# Minibinder substitutions against a Rhodopseudomonas response regulator receiver protein

Target, a response regulator receiver protein from Rhodopseudomonas: MNLFEAIQRATEALAPFERLKQSKDPQILVVDDEEVHRTIICKVAARAGFVSVEAKDCGEVVRGTLLHDFHCATLDLSLGEREGTEVLLHFSICGFRAPIIILSGADIEVATKAFNLGKSLNLNMADPIAKPVDLGLLRERLTAVAEAWRAERAEATAA

Starting binder: EEEEEEEEVERMRRKVRLLKRKFRRQLRKVRRKLRRIERLKSRGGSPKNRRKLDKELYKFVQAIKEMLEIYQEIVRLLRRLIER

All structures, and all gains, losses or ties in binding, were computed rather than measured.

## Helix 2 of the binder

The first mutant, D54G, replaced a helix 2 aspartate that had no lasting contact with the target. Predicted affinity rose, making this the incumbent, the best design so far. The glycine formed no stable contact either, so the interface offered no explanation.

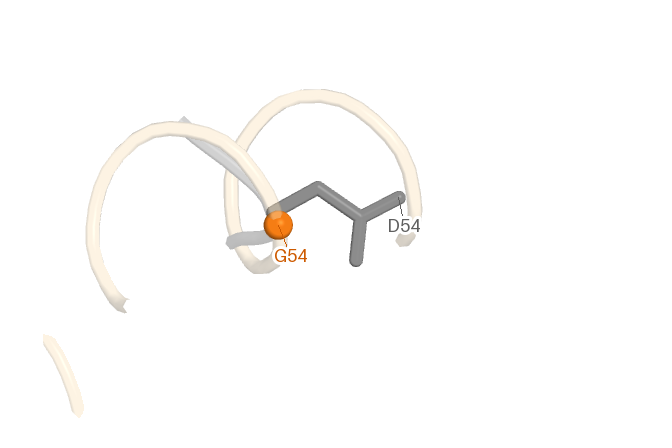
D54G, with the old binder overlaid on the new pose, the old side chain gray, the new residue orange and no target residue (blue in other close-ups) near enough to draw. Each close-up shows one of several predicted models, with close polar atoms joined by dashes; the text counts only contacts that most of the models share.

F60Y added a hydroxyl to a ring that lay against the target's L14. Predicted affinity fell, and the mutant could not be placed reliably. Burying a polar group beside leucine may have been costly.

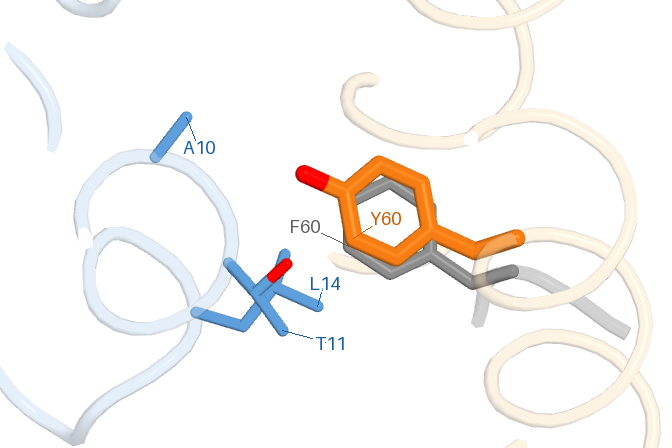
F60Y with target residues A10, T11 and L14.

## Along helix 1

K20A, E38I and K65I came together. Binder K20 had hydrogen-bonded to target S92 and rested on I93, E38 had grazed target L14 and F17, and K65 had no persistent partner. The trio lowered predicted affinity and left the binding mode uncertain. Losing the K20 contacts was a plausible cause, though no substitution was isolated.

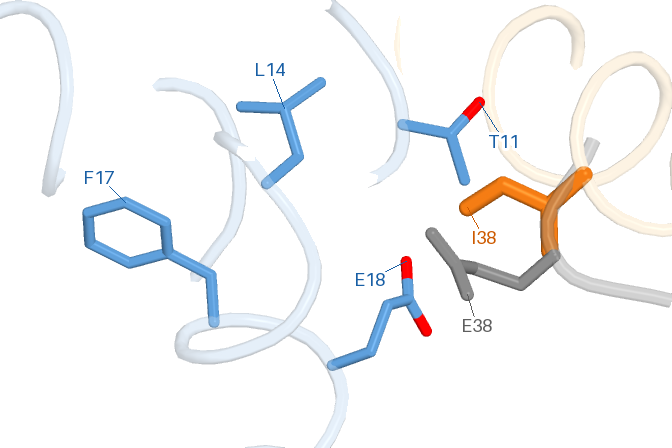
E38I with target residues T11, L14, F17 and E18.

The next mutant paired K20R with F23M, altering that same lysine and a ring that sat against target I93 and C94. Predicted affinity fell sharply, with no dependable pose. Arginine kept the charge and methionine the hydrophobicity, suggesting that shape mattered at one or both positions.

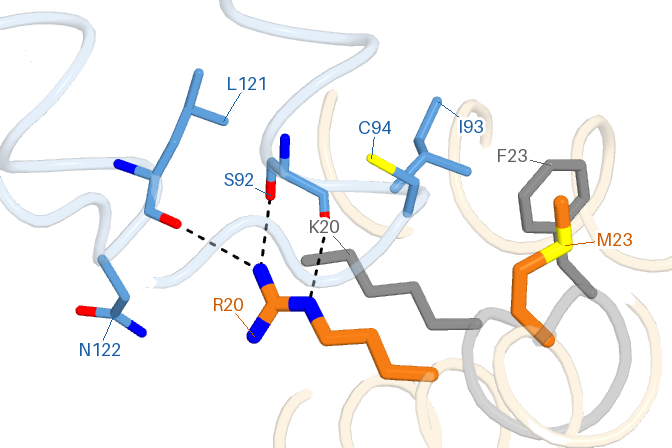
K20R and F23M with target residues S92, I93, C94, L121 and N122.

K41P changed a lysine that only brushed target A15. A fall in predicted affinity followed, and the complex was not modelled with confidence. Proline lacks a backbone amide hydrogen and may have distorted helix 1.

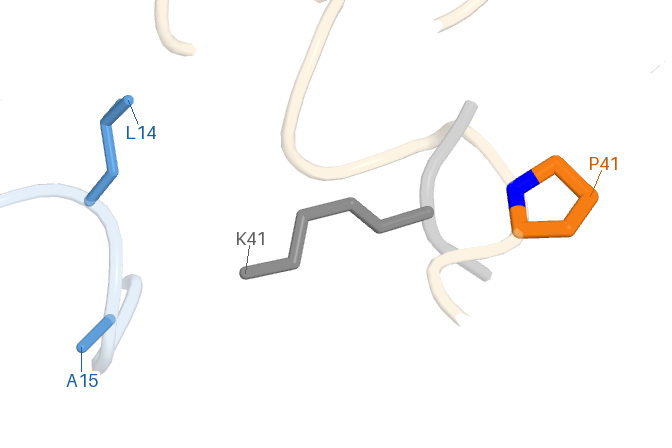
K41P, overlaid on the earlier design's pose, with target residues L14 and A15.

R31I replaced an arginine that hydrogen-bonded to the backbone of target T65, L66 and H68 and formed a salt bridge with D69. Predicted affinity dropped, and no trustworthy pose emerged. Isoleucine can neither donate side-chain hydrogen bonds nor pair with aspartate, which probably explained the loss.

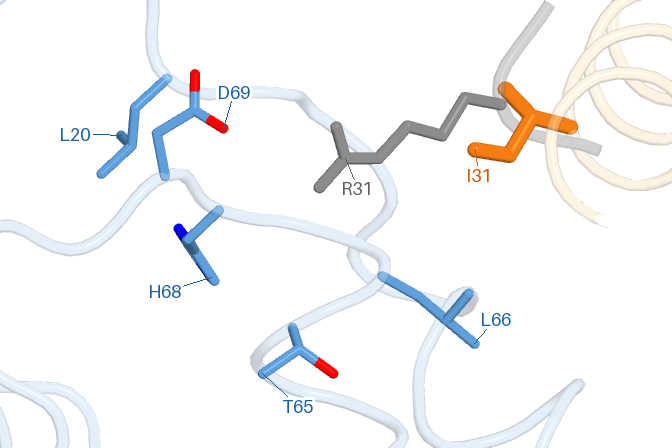
R31I with target residues L20, T65, L66, H68 and D69.

## The patches around target L14 and I93

E38Y and L78M altered the glutamate skimming target L14 and F17 and a leucine lying against target L89 and I93. Together they raised predicted affinity, and both entered the incumbent. Y38 still made only glancing contact, and M78 kept the leucine's partners. Flexible methionine may have fitted that nonpolar patch better, but the unchanged contacts could not assign the credit.

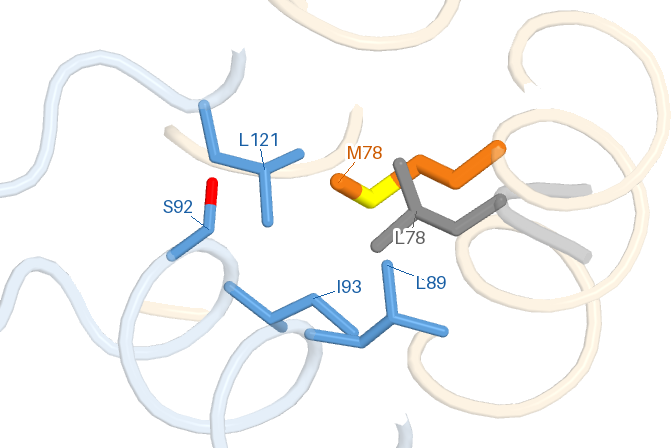
L78M with target residues L89, S92, I93 and L121.

K20E reversed the charge beside target S92 and I93, while L34Y enlarged a leucine then touching target T11. Predicted affinity fell steeply, and the binder's placement became doubtful. Glutamate could not donate lysine's hydrogen bond, and tyrosine may have crowded its site; either could have been responsible.

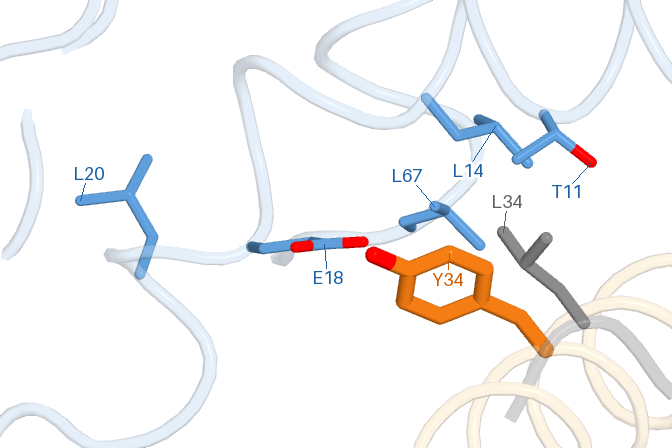
L34Y with target residues T11, L14, E18, L20 and L67.

F23M and R31I were then combined, removing the ring against target I93 and C94 and the arginine bonded to target T65, L66, H68 and D69. The loss of predicted affinity was large, with no credible pose. R31I alone had cost less in an earlier incumbent, hinting that F23M added harm of its own.

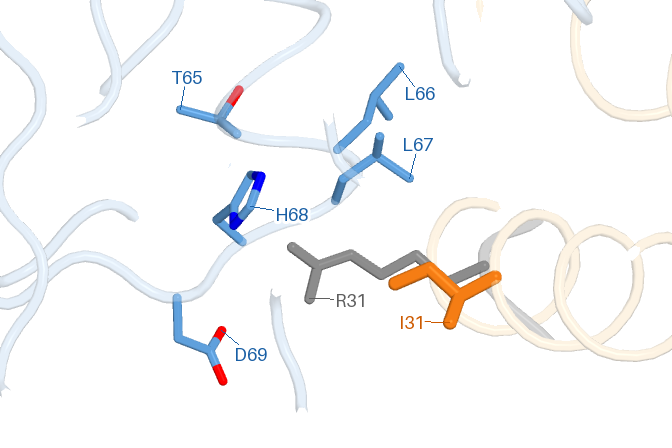
R31I with target residues T65, L66, L67, H68 and D69.

## Target H90, E18 and their surroundings

Y71N shortened a residue that hydrogen-bonded to target H90 and leaned on both H90 and I93. Predicted affinity rose, and the substitution was kept. Asparagine preserved the hydrogen bond as the pose shifted: binder F23 reached target L66 and binder R31 settled against target L67 and H68, although binder R24 lost its packing with target C94. The smaller side chain probably let the binder seat differently while still satisfying the histidine.

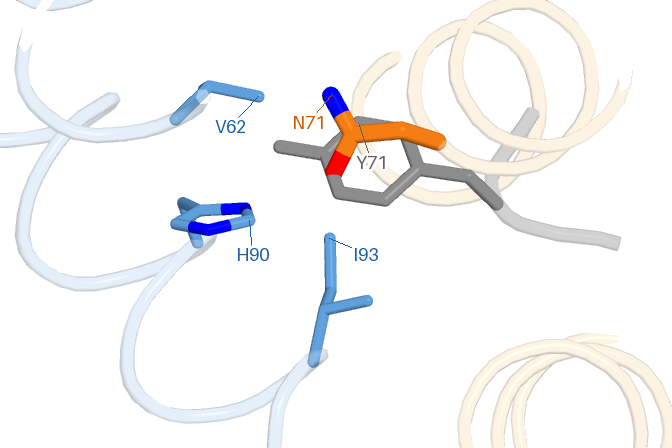
Y71N with target residues V62, H90 and I93.

K41V changed a lysine that by now lay against target E18 and formed a salt bridge with it. Down went predicted affinity, by a wide margin. Valine touched target T11 instead. Binder R24 gained contact with target C94 and G95, but binder F23, L34 and Y38 parted from target L66, L67 and K21, respectively. The salt bridge may have held this end of helix 1 in position.

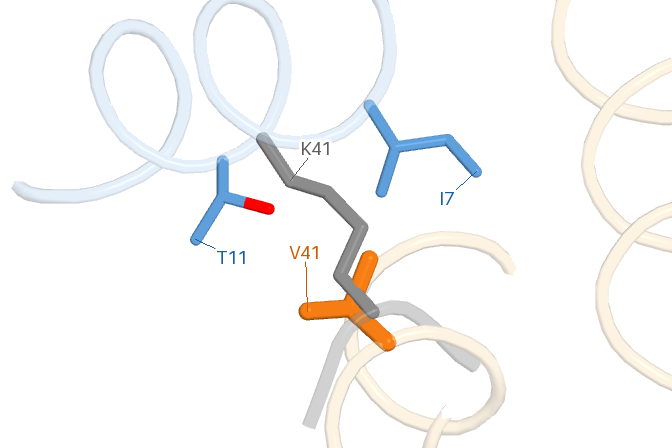
K41V, with the old binder overlaid on the new pose, and target residues I7 and T11.

F23Y put a hydroxyl on the ring nestled among target L66, I93 and C94. Predicted affinity fell heavily. Tyrosine retained I93 and C94 but lost L66, and packing also disappeared between binder R31 and target L67, binder K41 and target E18, and binder I82 and target L117. The site apparently had little room for an added polar group.

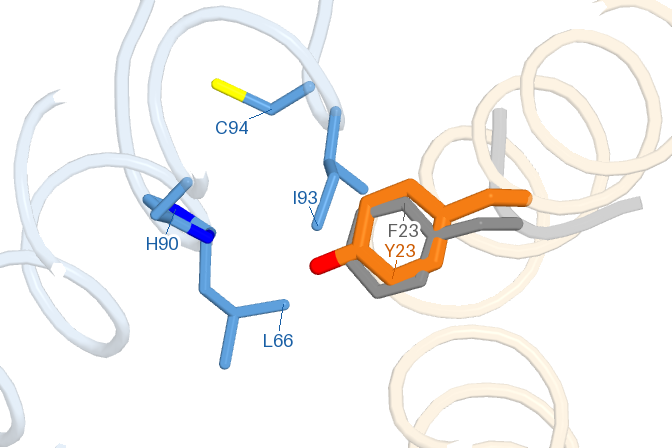
F23Y with target residues L66, H90, I93 and C94.

F23L swapped the same ring for a branched aliphatic side chain. This too brought a large fall in predicted affinity, and the pose was unresolved. Taken with the tyrosine and methionine mutants, it suggested a need for phenylalanine's flat, nonpolar shape.

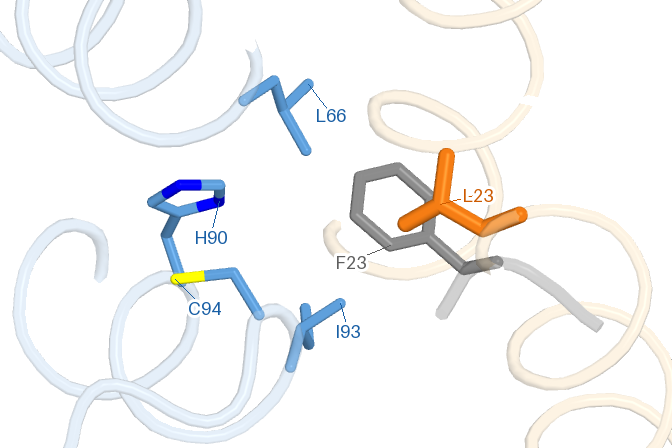
F23L with target residues L66, H90, I93 and C94.

K20A returned alongside R50E, removing the lysine's contacts with target S92 and I93 and reversing a charge that had no regular partner on the target. Predicted affinity fell far, without a convincing pose. Every mutant lacking K20 had fared poorly, which implicated the lysine, although it was never changed alone.

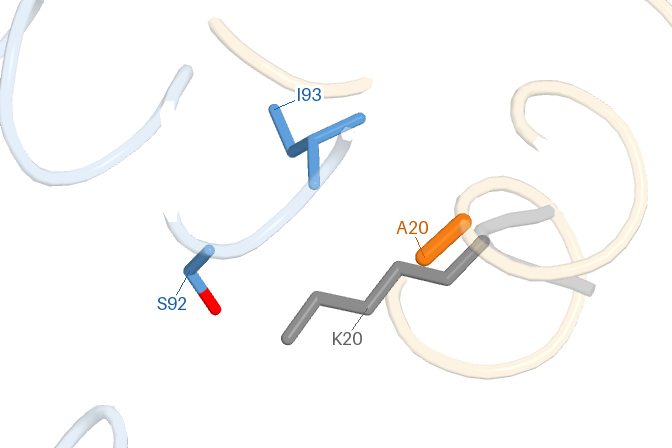
K20A with target residues S92 and I93.

## Target L66, L89 and the N-terminal helix

M67A trimmed a methionine touching target L66. Its companion, R79M, replaced an arginine that hydrogen-bonded to the backbone of target R82 and lay against that residue, close to its like charge. Predicted affinity rose, and the pair joined the incumbent. A67 still touched L66, while M79 spread across target R82, T85 and L89. Binder R31, L68 and V75 gained target L66, V62 and L89, respectively, whereas binder K41, I64 and I82 lost packing with target E18, L66 and L117. Exchanging repulsion for nonpolar contact was a likely benefit, but it could not be separated from the effect of the smaller alanine.

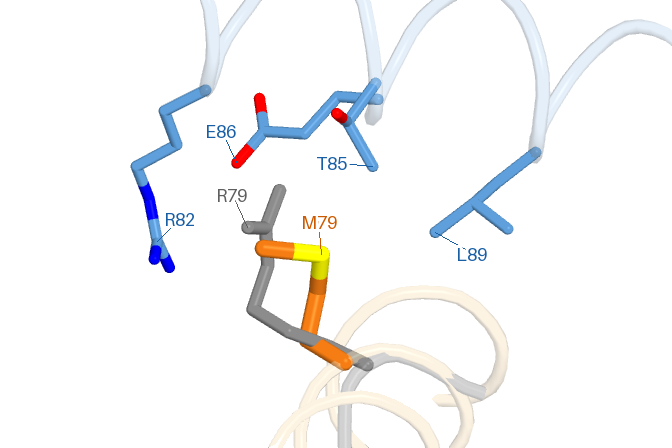
R79M with target residues R82, T85, E86 and L89.

V30I, G45P and I74A altered, in turn, a valine in faint contact with target L66 and L67, a loop glycine with no settled target contact, and an isoleucine against target I93. The result was a rise in predicted affinity, and all three were carried forward. I30 pressed against L66, A74 retained I93, and P45 found no partner. Binder I82 regained target L117, while binder R31 lost packing with L66. Better filling beside L66, a stiffer loop or less crowding at I93 could each have contributed.

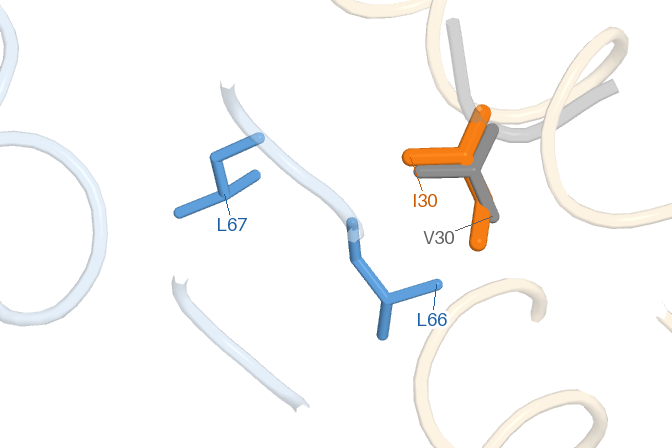
V30I with target residues L66 and L67.

L40T and L57M replaced one leucine with no consistent target contact and another resting on target I7 and A10. Predicted affinity was essentially unchanged, so the incumbent stood. T40 gained no partner, and M57 additionally reached target L14, but binder Y58, F60 and V61 lost target A6, A10 and M1, respectively. The gain and losses may have cancelled.

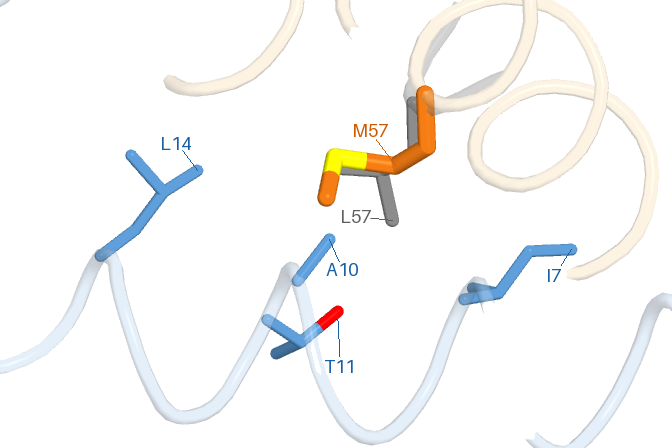
L57M with target residues I7, A10, T11 and L14.

## What the target wants from a binder

The best design carried V30I, E38Y, G45P, D54G, M67A, Y71N, I74A, L78M and R79M. Its predicted affinity was far above that of the start, and its interface was modelled confidently.

Final binder: EEEEEEEEVERMRRKVRLLKRKFRRQLRKIRRKLRRIYRLKSRGPSPKNRRKLGKELYKFVQAIKEALEINQEAVRLMMRLIER

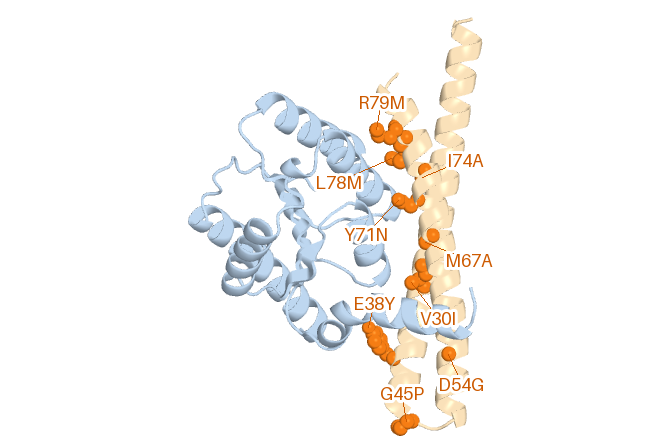
The final complex, with the target pale blue, the binder pale orange and side chains that differ from the start as orange spheres.

The predictions favored a largely nonpolar interface held by specific polar contacts. The clearest preferences were phenylalanine at binder position 23, among target L66, H90, I93 and C94, and arginine at 31, bonded to the backbone of target T65, L66 and H68 and paired with D69. Lysine was favored at 41 for target E18 and, less certainly, at 20 for target S92. Binder R24 also bonded to the backbone of target S92 and I93, but was never varied.

On helix 2, the predictions preferred compact asparagine to tyrosine at 71 for bonding to target H90, and phenylalanine to tyrosine at 60, beside target A10, L14 and L67. The favored combinations also placed isoleucine at 30 and alanine at 67 against target L66, alanine at 74 against I93, and methionines at 78 and 79 around L89, though none was tested singly.

The predictions argued against hydroxyls on the interface phenylalanines, aliphatic replacements at 23, proline or valine at 41, and removal of the basic side chains at 20 and 31. More tentatively, they disfavored a positive charge beside target R82.